A minibinder against an archaeal DUF424 family protein

The target was an archaeal protein of the DUF424 family, possibly a single domain of it. Its site combined an exposed strand edge, a surface of aromatic and aliphatic side chains, a loop with accessible backbone groups, and the end of the chain. The binder was an 82-residue miniprotein that met this site with three helices and a short strand.

Target sequence: MISVKVYCKGANVLVAACDSELLGKKFIKGKLCLDIGSFYDGKKVNEKTFLEHLANATSANLVGEKTISTAVKAGFISKESVIKIQRIPYAIMVRV

Starting binder sequence: QEDYYDLKDRLAASGIKITDVEELKKRVKKMAKKIKKNYTKSLLNNFRGLVFLGLDAAEDEDDIKELNKIRKEIKDFVKKNQ

The predicted pose of the binder on its target:
């Protein structure tokens, strides 16, 4: 399952998503820190529903192998933009 | 207009802290080359995200100048080739 939390402000729609099993975990490697807290803790959905949210987003913060691989396969994320923190992939996109 | 306005507050809340400016610059440069070679909106969206991360991490005026130079270069490239 993928945890999806949607933040709306005016025309801006941010999708914060992570693999649900990563919630509450923290990953640190040198100058990189990923604290997967309440910002990502939303509705637990399948890959199809996650992609529907992502398609409507003006920006996204995406964490975890399932979340990122799903977004890459669907063409939202170029794998060259993925940053790994202790083997956990992270990506950000800003549309428009 | 500046596109990062809302994202700064969201990044601060996100629990993501990336201070490796050299790695971020490397990824920004790689993505910029890719855009010039074969532009897609998806690549531009990812590039914009990486530039935002780089600017958030940068403390050195030279790094900030470099990132902004690349951002403007790609903005101009995209506008010219639309």
């Amino acid at each position: 399952m993928i945890s999806v939390k949607v933040y709306c402000k005016g025309a801006n729609v941010l999708v914060a998503a992570c693999d649900s099993e990563l919630l509450g975990k923290k990953f640190i490697k040198g100058k990189l820190c990923l604290d997967i807290g309440s910002f990502y803790d939303g509705k637990k959905v399948n890959e199809k529903t996650f992609l529907e949210h992502l398609a409507n987003a003006t920006s996204a913060n995406l964490v975890g192998e399932k979340t990122i691989s799903t977004a890459v396969k669907a063409g939202f994320i170029s794998k060259e933009s993925v940053i790994k923190i202790q083997r956990i992939p992270y990506a950000i996109m800003v549309r428009v | 207009q500046e596109d990062y306005y809302d994202l700064k507050d969201r990044l601060a809340a996100s629990g993501i802290k990336i201070t490796d400016v050299e790695e971020l610059k490397k990824r920004v440069k790689k993505m910029a080359k890719k855009i010039k070679k074969n532009y897609t909106k998806s690549l531009l969206n990812n590039f914009r995200g990486l530039v935002f991360l780089g600017l958030d991490a940068a403390e050195d005026e030279d790094d900030i100048k470099e990132l902004n130079k690349i951002r403007k270069e790609i903005k101009d490239f995209v506008k010219k080739n639309q």

Structures and outcomes alike were computed, not measured, with each effect drawn from a comparison of predicted interfaces.

Initially, the binder's first helix lay against target Tyr7, Leu14 and Phe39, and its strand and flanking loops paired with target Lys31 to Asp35. Its second helix met target Glu80 to Ile83, while its third reached from target Gly75 to Val96. Each variant carried mutations in the binder and was compared with the current lead, the best design up to that point.

1. In the S14L, G49M variant, predicted binding was far weaker than in the starting design. Binder Ser14 had rested on target Phe39 and made a backbone hydrogen bond to Tyr40, while binder Gly49 had grazed target Ile92 and Val94. No reliable complex emerged. Either larger side chain may have crowded the interface, and neither was kept.

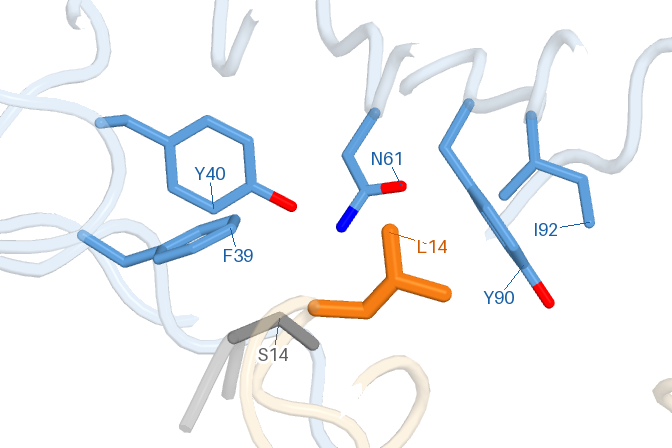
S14L near target Phe39 and Tyr40, with the old side chain in gray, the new one in orange and target residues in blue. Each close-up shows one of several predicted models, with close polar atoms joined by dashes; the discussion ignores those that don't recur across predictions.

2. For D20A with M31I, the computed verdict was a large loss. Binder Asp20 had lain against target Lys31, and binder Met31 against target Glu80 and Ser81. The variant could not be placed with confidence. Removing a charge beside the lysine or putting a β-branched residue into the helix could have been responsible.

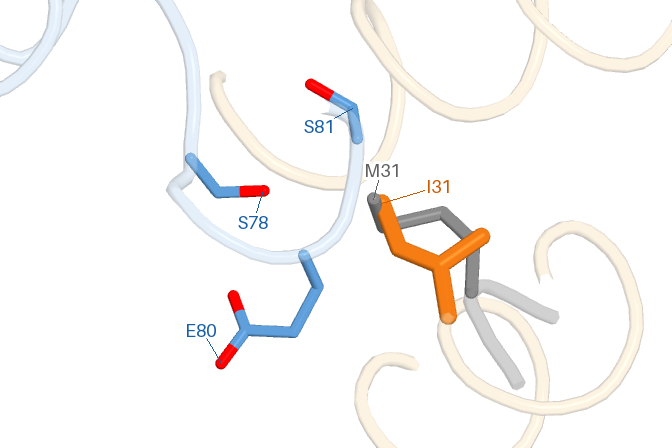
M31I near target Ser78, Glu80 and Ser81.

3. N45S with L53M was expected to lower affinity sharply. Binder Asn45 had made a backbone hydrogen bond to target Val94 and packed against Val94 and Arg95, while binder Leu53 covered target Tyr90 and Ile92. A shorter serine or a more flexible methionine might have loosened this packing, but the modelled complex was too uncertain to tell.

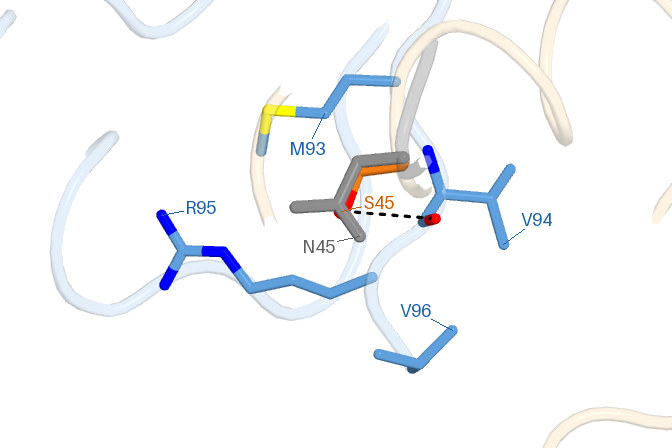
N45S near target Met93, Val94 and Arg95.

4. The predicted outcome of N46S for engagement of the target was an improvement. Binder Asn46 had hydrogen-bonded to the backbone of target Phe76 and Ser78 and pressed against Ile77 and Ser81. Serine retained the Ser78 bond and added one to Ser81. Nearby, binder Ser42 exchanged its hydrogen bonds for packing on target Gly75 and Ile77, and binder Leu43 reached target Ser78. A smaller polar residue probably fitted this loop better. The variant became the current lead.

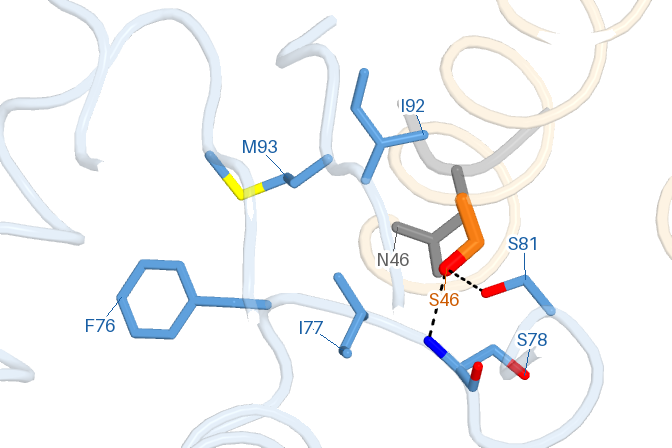
N46S near target Phe76, Ile77, Ser78 and Ser81.

5. In the L7F, L50D variant, modelled binding was weaker than in the current lead. Binder Phe7 reached target Ile92, where leucine had only skimmed the surface, and binder Asp50 still touched target Ser81. However, binder Thr19 lost its backbone pairing with target Lys31. A carboxylate in place of a packed leucine may have been costly, though the two mutations could not be separated.

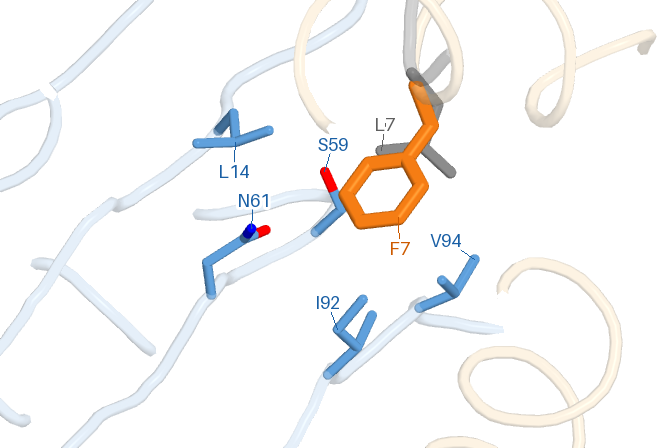
L7F near target Leu14, Ile92 and Val94.

6. S46I with L53F drew a computed verdict of a heavy loss, with no dependable binding mode. Isoleucine lacked the hydroxyl that binder Ser46 had offered to target Ser78 and Ser81, and phenylalanine added bulk where binder Leu53 had met target Ile92. Either could have spoiled the fit.

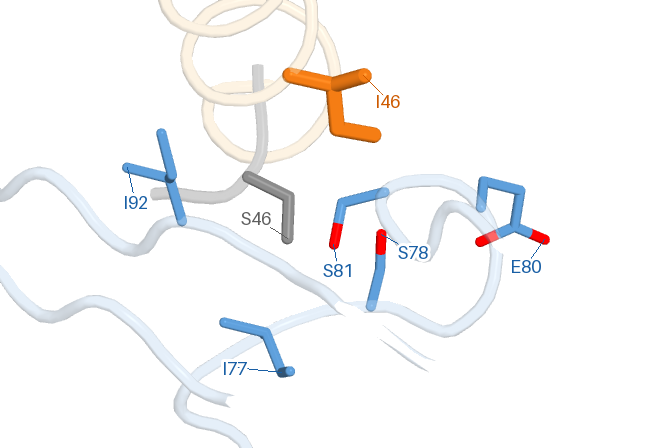
S46I near target Ile77, Ser78 and Ser81.

7. R48D was expected to lower affinity. Binder Arg48 had hydrogen-bonded to the backbone of target Val94 and lain across Val94 and Val96, whereas aspartate kept only the Val94 packing. The shorter side chain apparently lacked the reach, and its negative charge may have been unwelcome near the target's C-terminus.

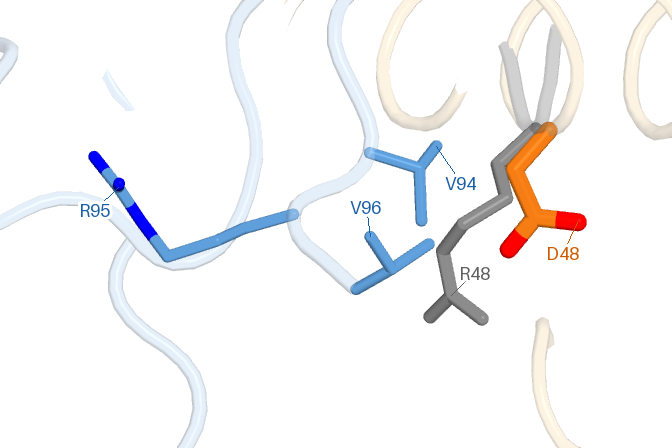
R48D near target Val94, Arg95 and Val96.

8. The modelled outcome of R27F was a severe loss of engagement. Binder Arg27 had hydrogen-bonded to the backbone of target Val82 while packing against Ile83. With phenylalanine, no convincing complex formed. A ring can pack but cannot donate that bond, suggesting that the arginine's polar tip mattered.

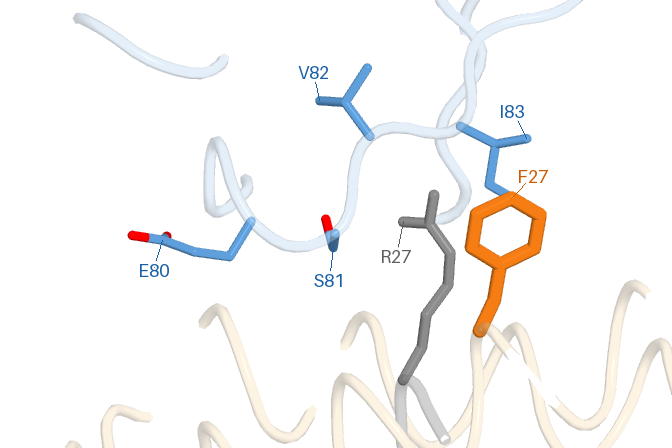
R27F near target Ser81, Val82 and Ile83.

9. In the L43P variant, predicted binding was weaker than in the current lead. Binder Leu43 had touched target Ser78, and proline touched Ile77 as well. Yet binder Ser42 lost its packing on target Gly75 and Ile77, and binder Met31 left target Glu80. Proline's rigid backbone may have shifted the start of the third helix.

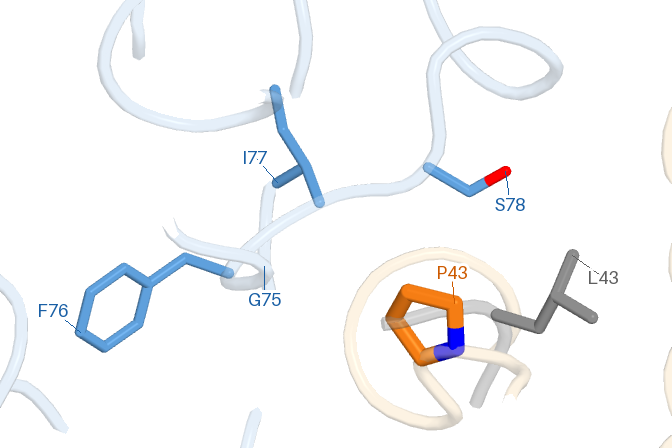
L43P near target Ile77 and Ser78.

10. For L50K, the computed verdict was a large loss. Binder Leu50 had rested against target Ser81, and the lysine variant had no trustworthy docked position. Together with the earlier variant containing L50D, this suggested that the position was too enclosed to accommodate a charge.

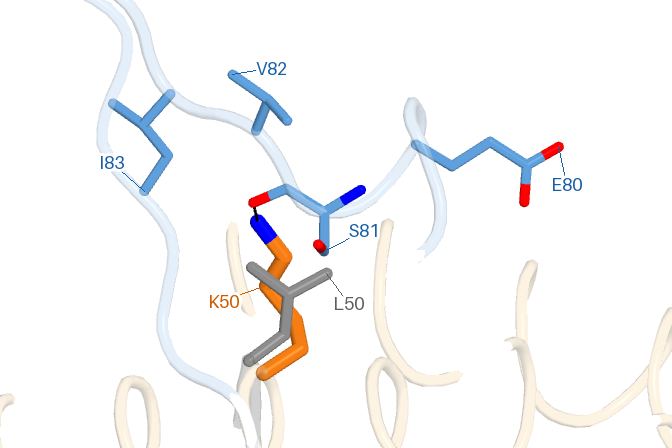
L50K near target Ser81 and Ile83.

11. K17Y was expected to reduce affinity. Like the lysine, binder Tyr17 paired with target Cys33 through its backbone. Binder Thr19, however, lost its hydrogen bonds to target Lys31, and binder Arg10 traded packing on target Tyr7 for bonds to Ser59 and Asn61. The ring made no contact of its own, so the loss may have reflected frayed strand pairing.

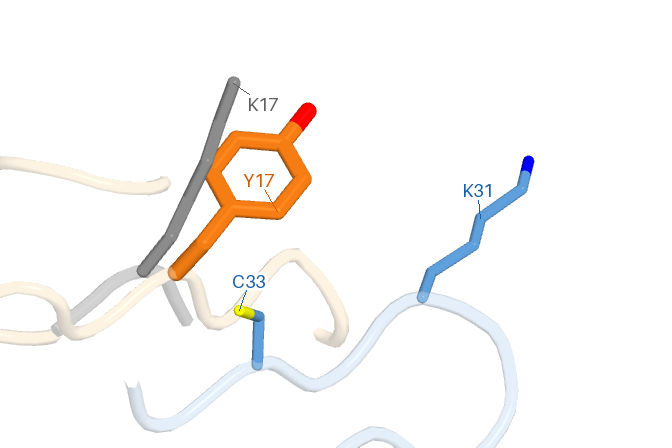
K17Y near target Lys31 and Cys33.

12. The predicted outcome of S42A was essentially no change. At binder position 42, alanine lay against target Gly75 and Ile77 just as serine had, implying that the hydroxyl was dispensable. The current lead was retained, with N46S still its only mutation.

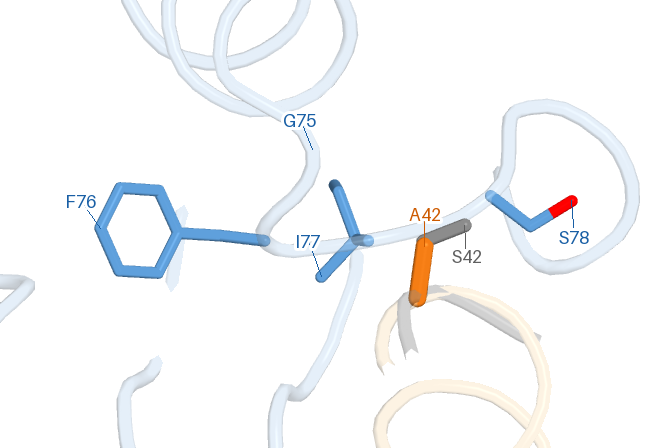
S42A near target Gly75 and Ile77.

13. In the D6W variant, predicted binding was far stronger than in the current lead. Binder Asp6 had scarcely reached target Lys9 and Asn12, but tryptophan spread across Tyr7, Cys8, Lys9, Asn12 and Leu14. Binder Asp3 also gained a hydrogen bond to target Asn12. The broad indole ring probably buried a surface that aspartate had left open. This variant became the current lead.

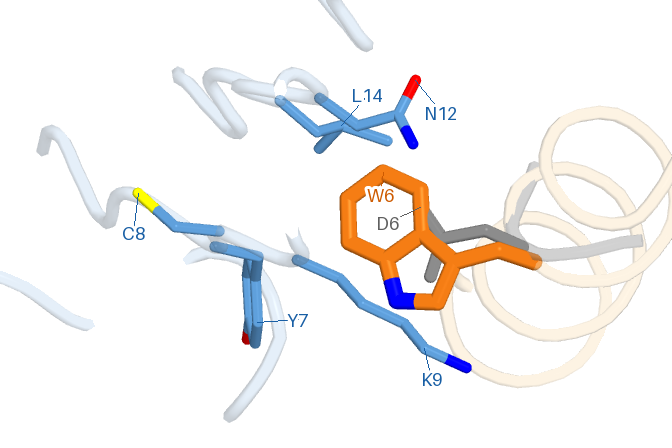
D6W near target Tyr7, Cys8, Lys9, Asn12 and Leu14.

14. For R10K with L11I, the computed verdict was a loss. Binder Lys10 preserved the arginine's contacts with target Tyr7, Leu14 and Phe39, and binder Ile11 newly met target Ile92. Farther away, binder Asn45 lost its hold on target Phe76 and Met93, and binder Phe52 left target Ile92. The local contacts did not explain the decline.

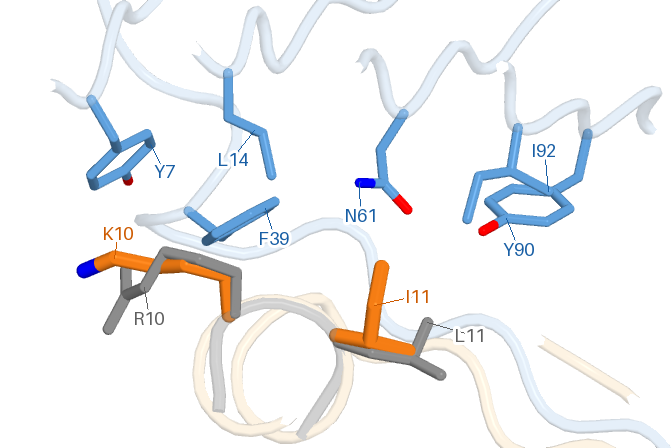
R10K and L11I near target Tyr7, Leu14, Phe39 and Ile92.

15. S42A with L43A was expected to raise affinity. Binder Ala42 kept the packing on target Gly75 and Ile77, while binder Ala43 largely withdrew from target Ser78, which binder Met31 now reached. Since S42A alone had been neutral in an earlier lead, trimming Leu43 may have helped, but L43A was never tested alone. Both mutations passed into the current lead.

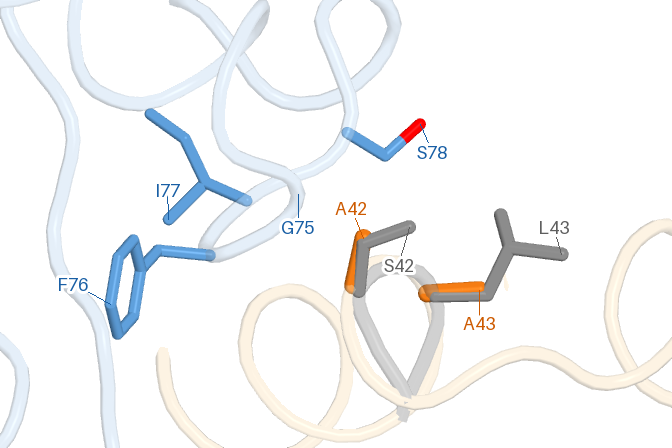
S42A and L43A near target Gly75, Ile77 and Ser78.

16. The modelled outcome of L44S with S46F was a steep loss. Binder Leu44 had only brushed target Val94 and Val96, and serine made no lasting contact. Binder Phe46 pressed against target Glu80 and Ser81 without serine's hydrogen bonds, and binder Arg27 lost target Val82 and Ile83. The ring may have pushed the surfaces apart, although L44S could have contributed.

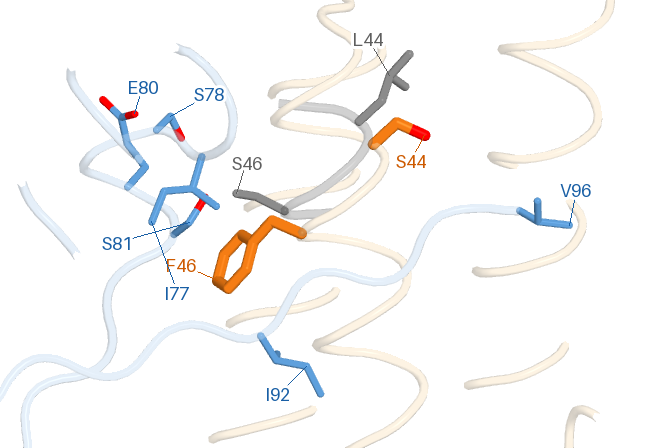
S46F and L44S near target Ser78, Glu80, Ser81 and Val96.

17. In the G49P, L50E variant, predicted binding was much weaker than in the current lead, and no credible complex was obtained. Proline replaced binder Gly49 within the helix facing target Ile92 and Val94, where it could break the helical hydrogen bonding. Glutamate again put a charge beside target Ser81. Either might have sufficed.

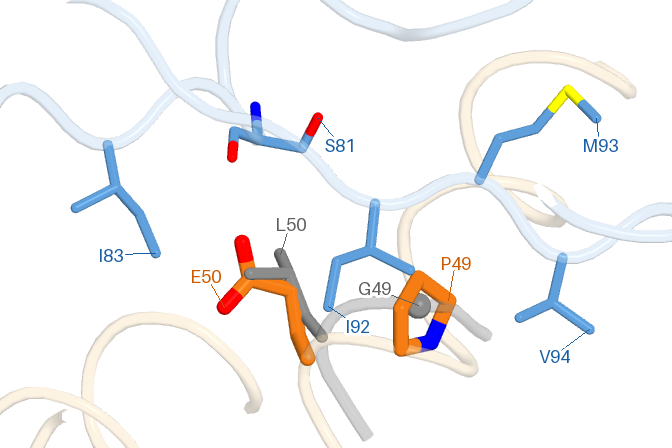
G49P and L50E near target Ser81, Ile92 and Val94.

18. For W6N with L44F, the computed verdict was a large loss. Binder Asn6 abandoned the tryptophan's patch around target Tyr7 and Leu14, and binder Asp3 lost target Asn12. Binder Phe44 found no stable partner. Given the effect of D6W alone, removal of the indole was the likelier cause.

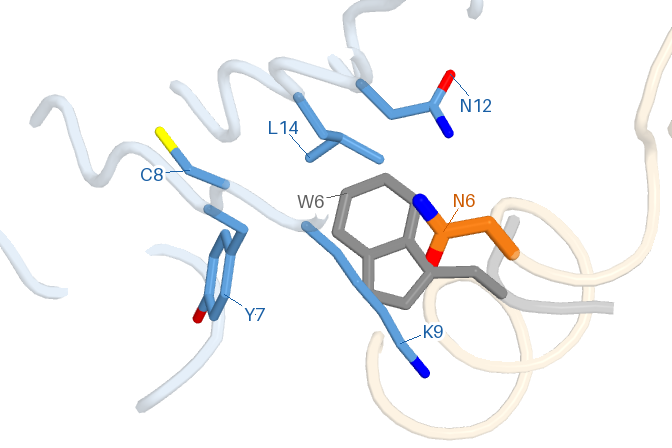
W6N near target Tyr7, Cys8, Lys9, Asn12 and Leu14.

The best design overall was variant 15, carrying D6W, S42A, L43A and N46S. Its interface was modelled with confidence, and its predicted binding was far stronger than that of the starting design.

Final binder sequence: QEDYYWLKDRLAASGIKITDVEELKKRVKKMAKKIKKNYTKAALNSFRGLVFLGLDAAEDEDDIKELNKIRKEIKDFVKKNQ

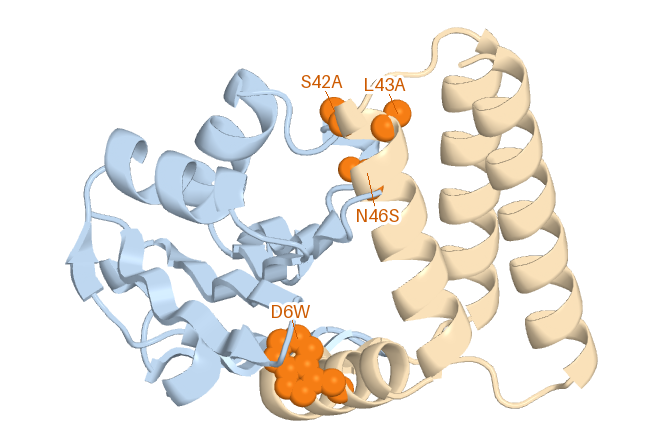
The whole final complex, with the target in pale blue, the binder in pale orange and side chains that differ from the start as orange spheres.

For this target, the predictions favored a broad aromatic side chain at binder position 6, covering the patch around target Tyr7 and Leu14. Against the target loop from Gly75 to Ser81 they favored small residues: serine at binder position 46 for hydrogen bonds to target Ser78 and Ser81, and alanines, as a pair, at 42 and 43. Binder Arg27 and Arg48, long side chains able to reach target Ile83 and Val96, were best retained, as was the nonpolar Leu50. The best design also preserved backbone pairing with target Lys31, Cys33 and Asp35, packing of its first helix on target Phe39, and hydrophobic cover of target Ile92 by binder Phe52 and Leu53.

The predictions disfavored charge at binder position 50, acid at 48, proline at 43, and the aromatic replacements tried at 17 and 27. On the less certain evidence of paired mutations, they also argued against bulk at binder positions 14, 46 and 49.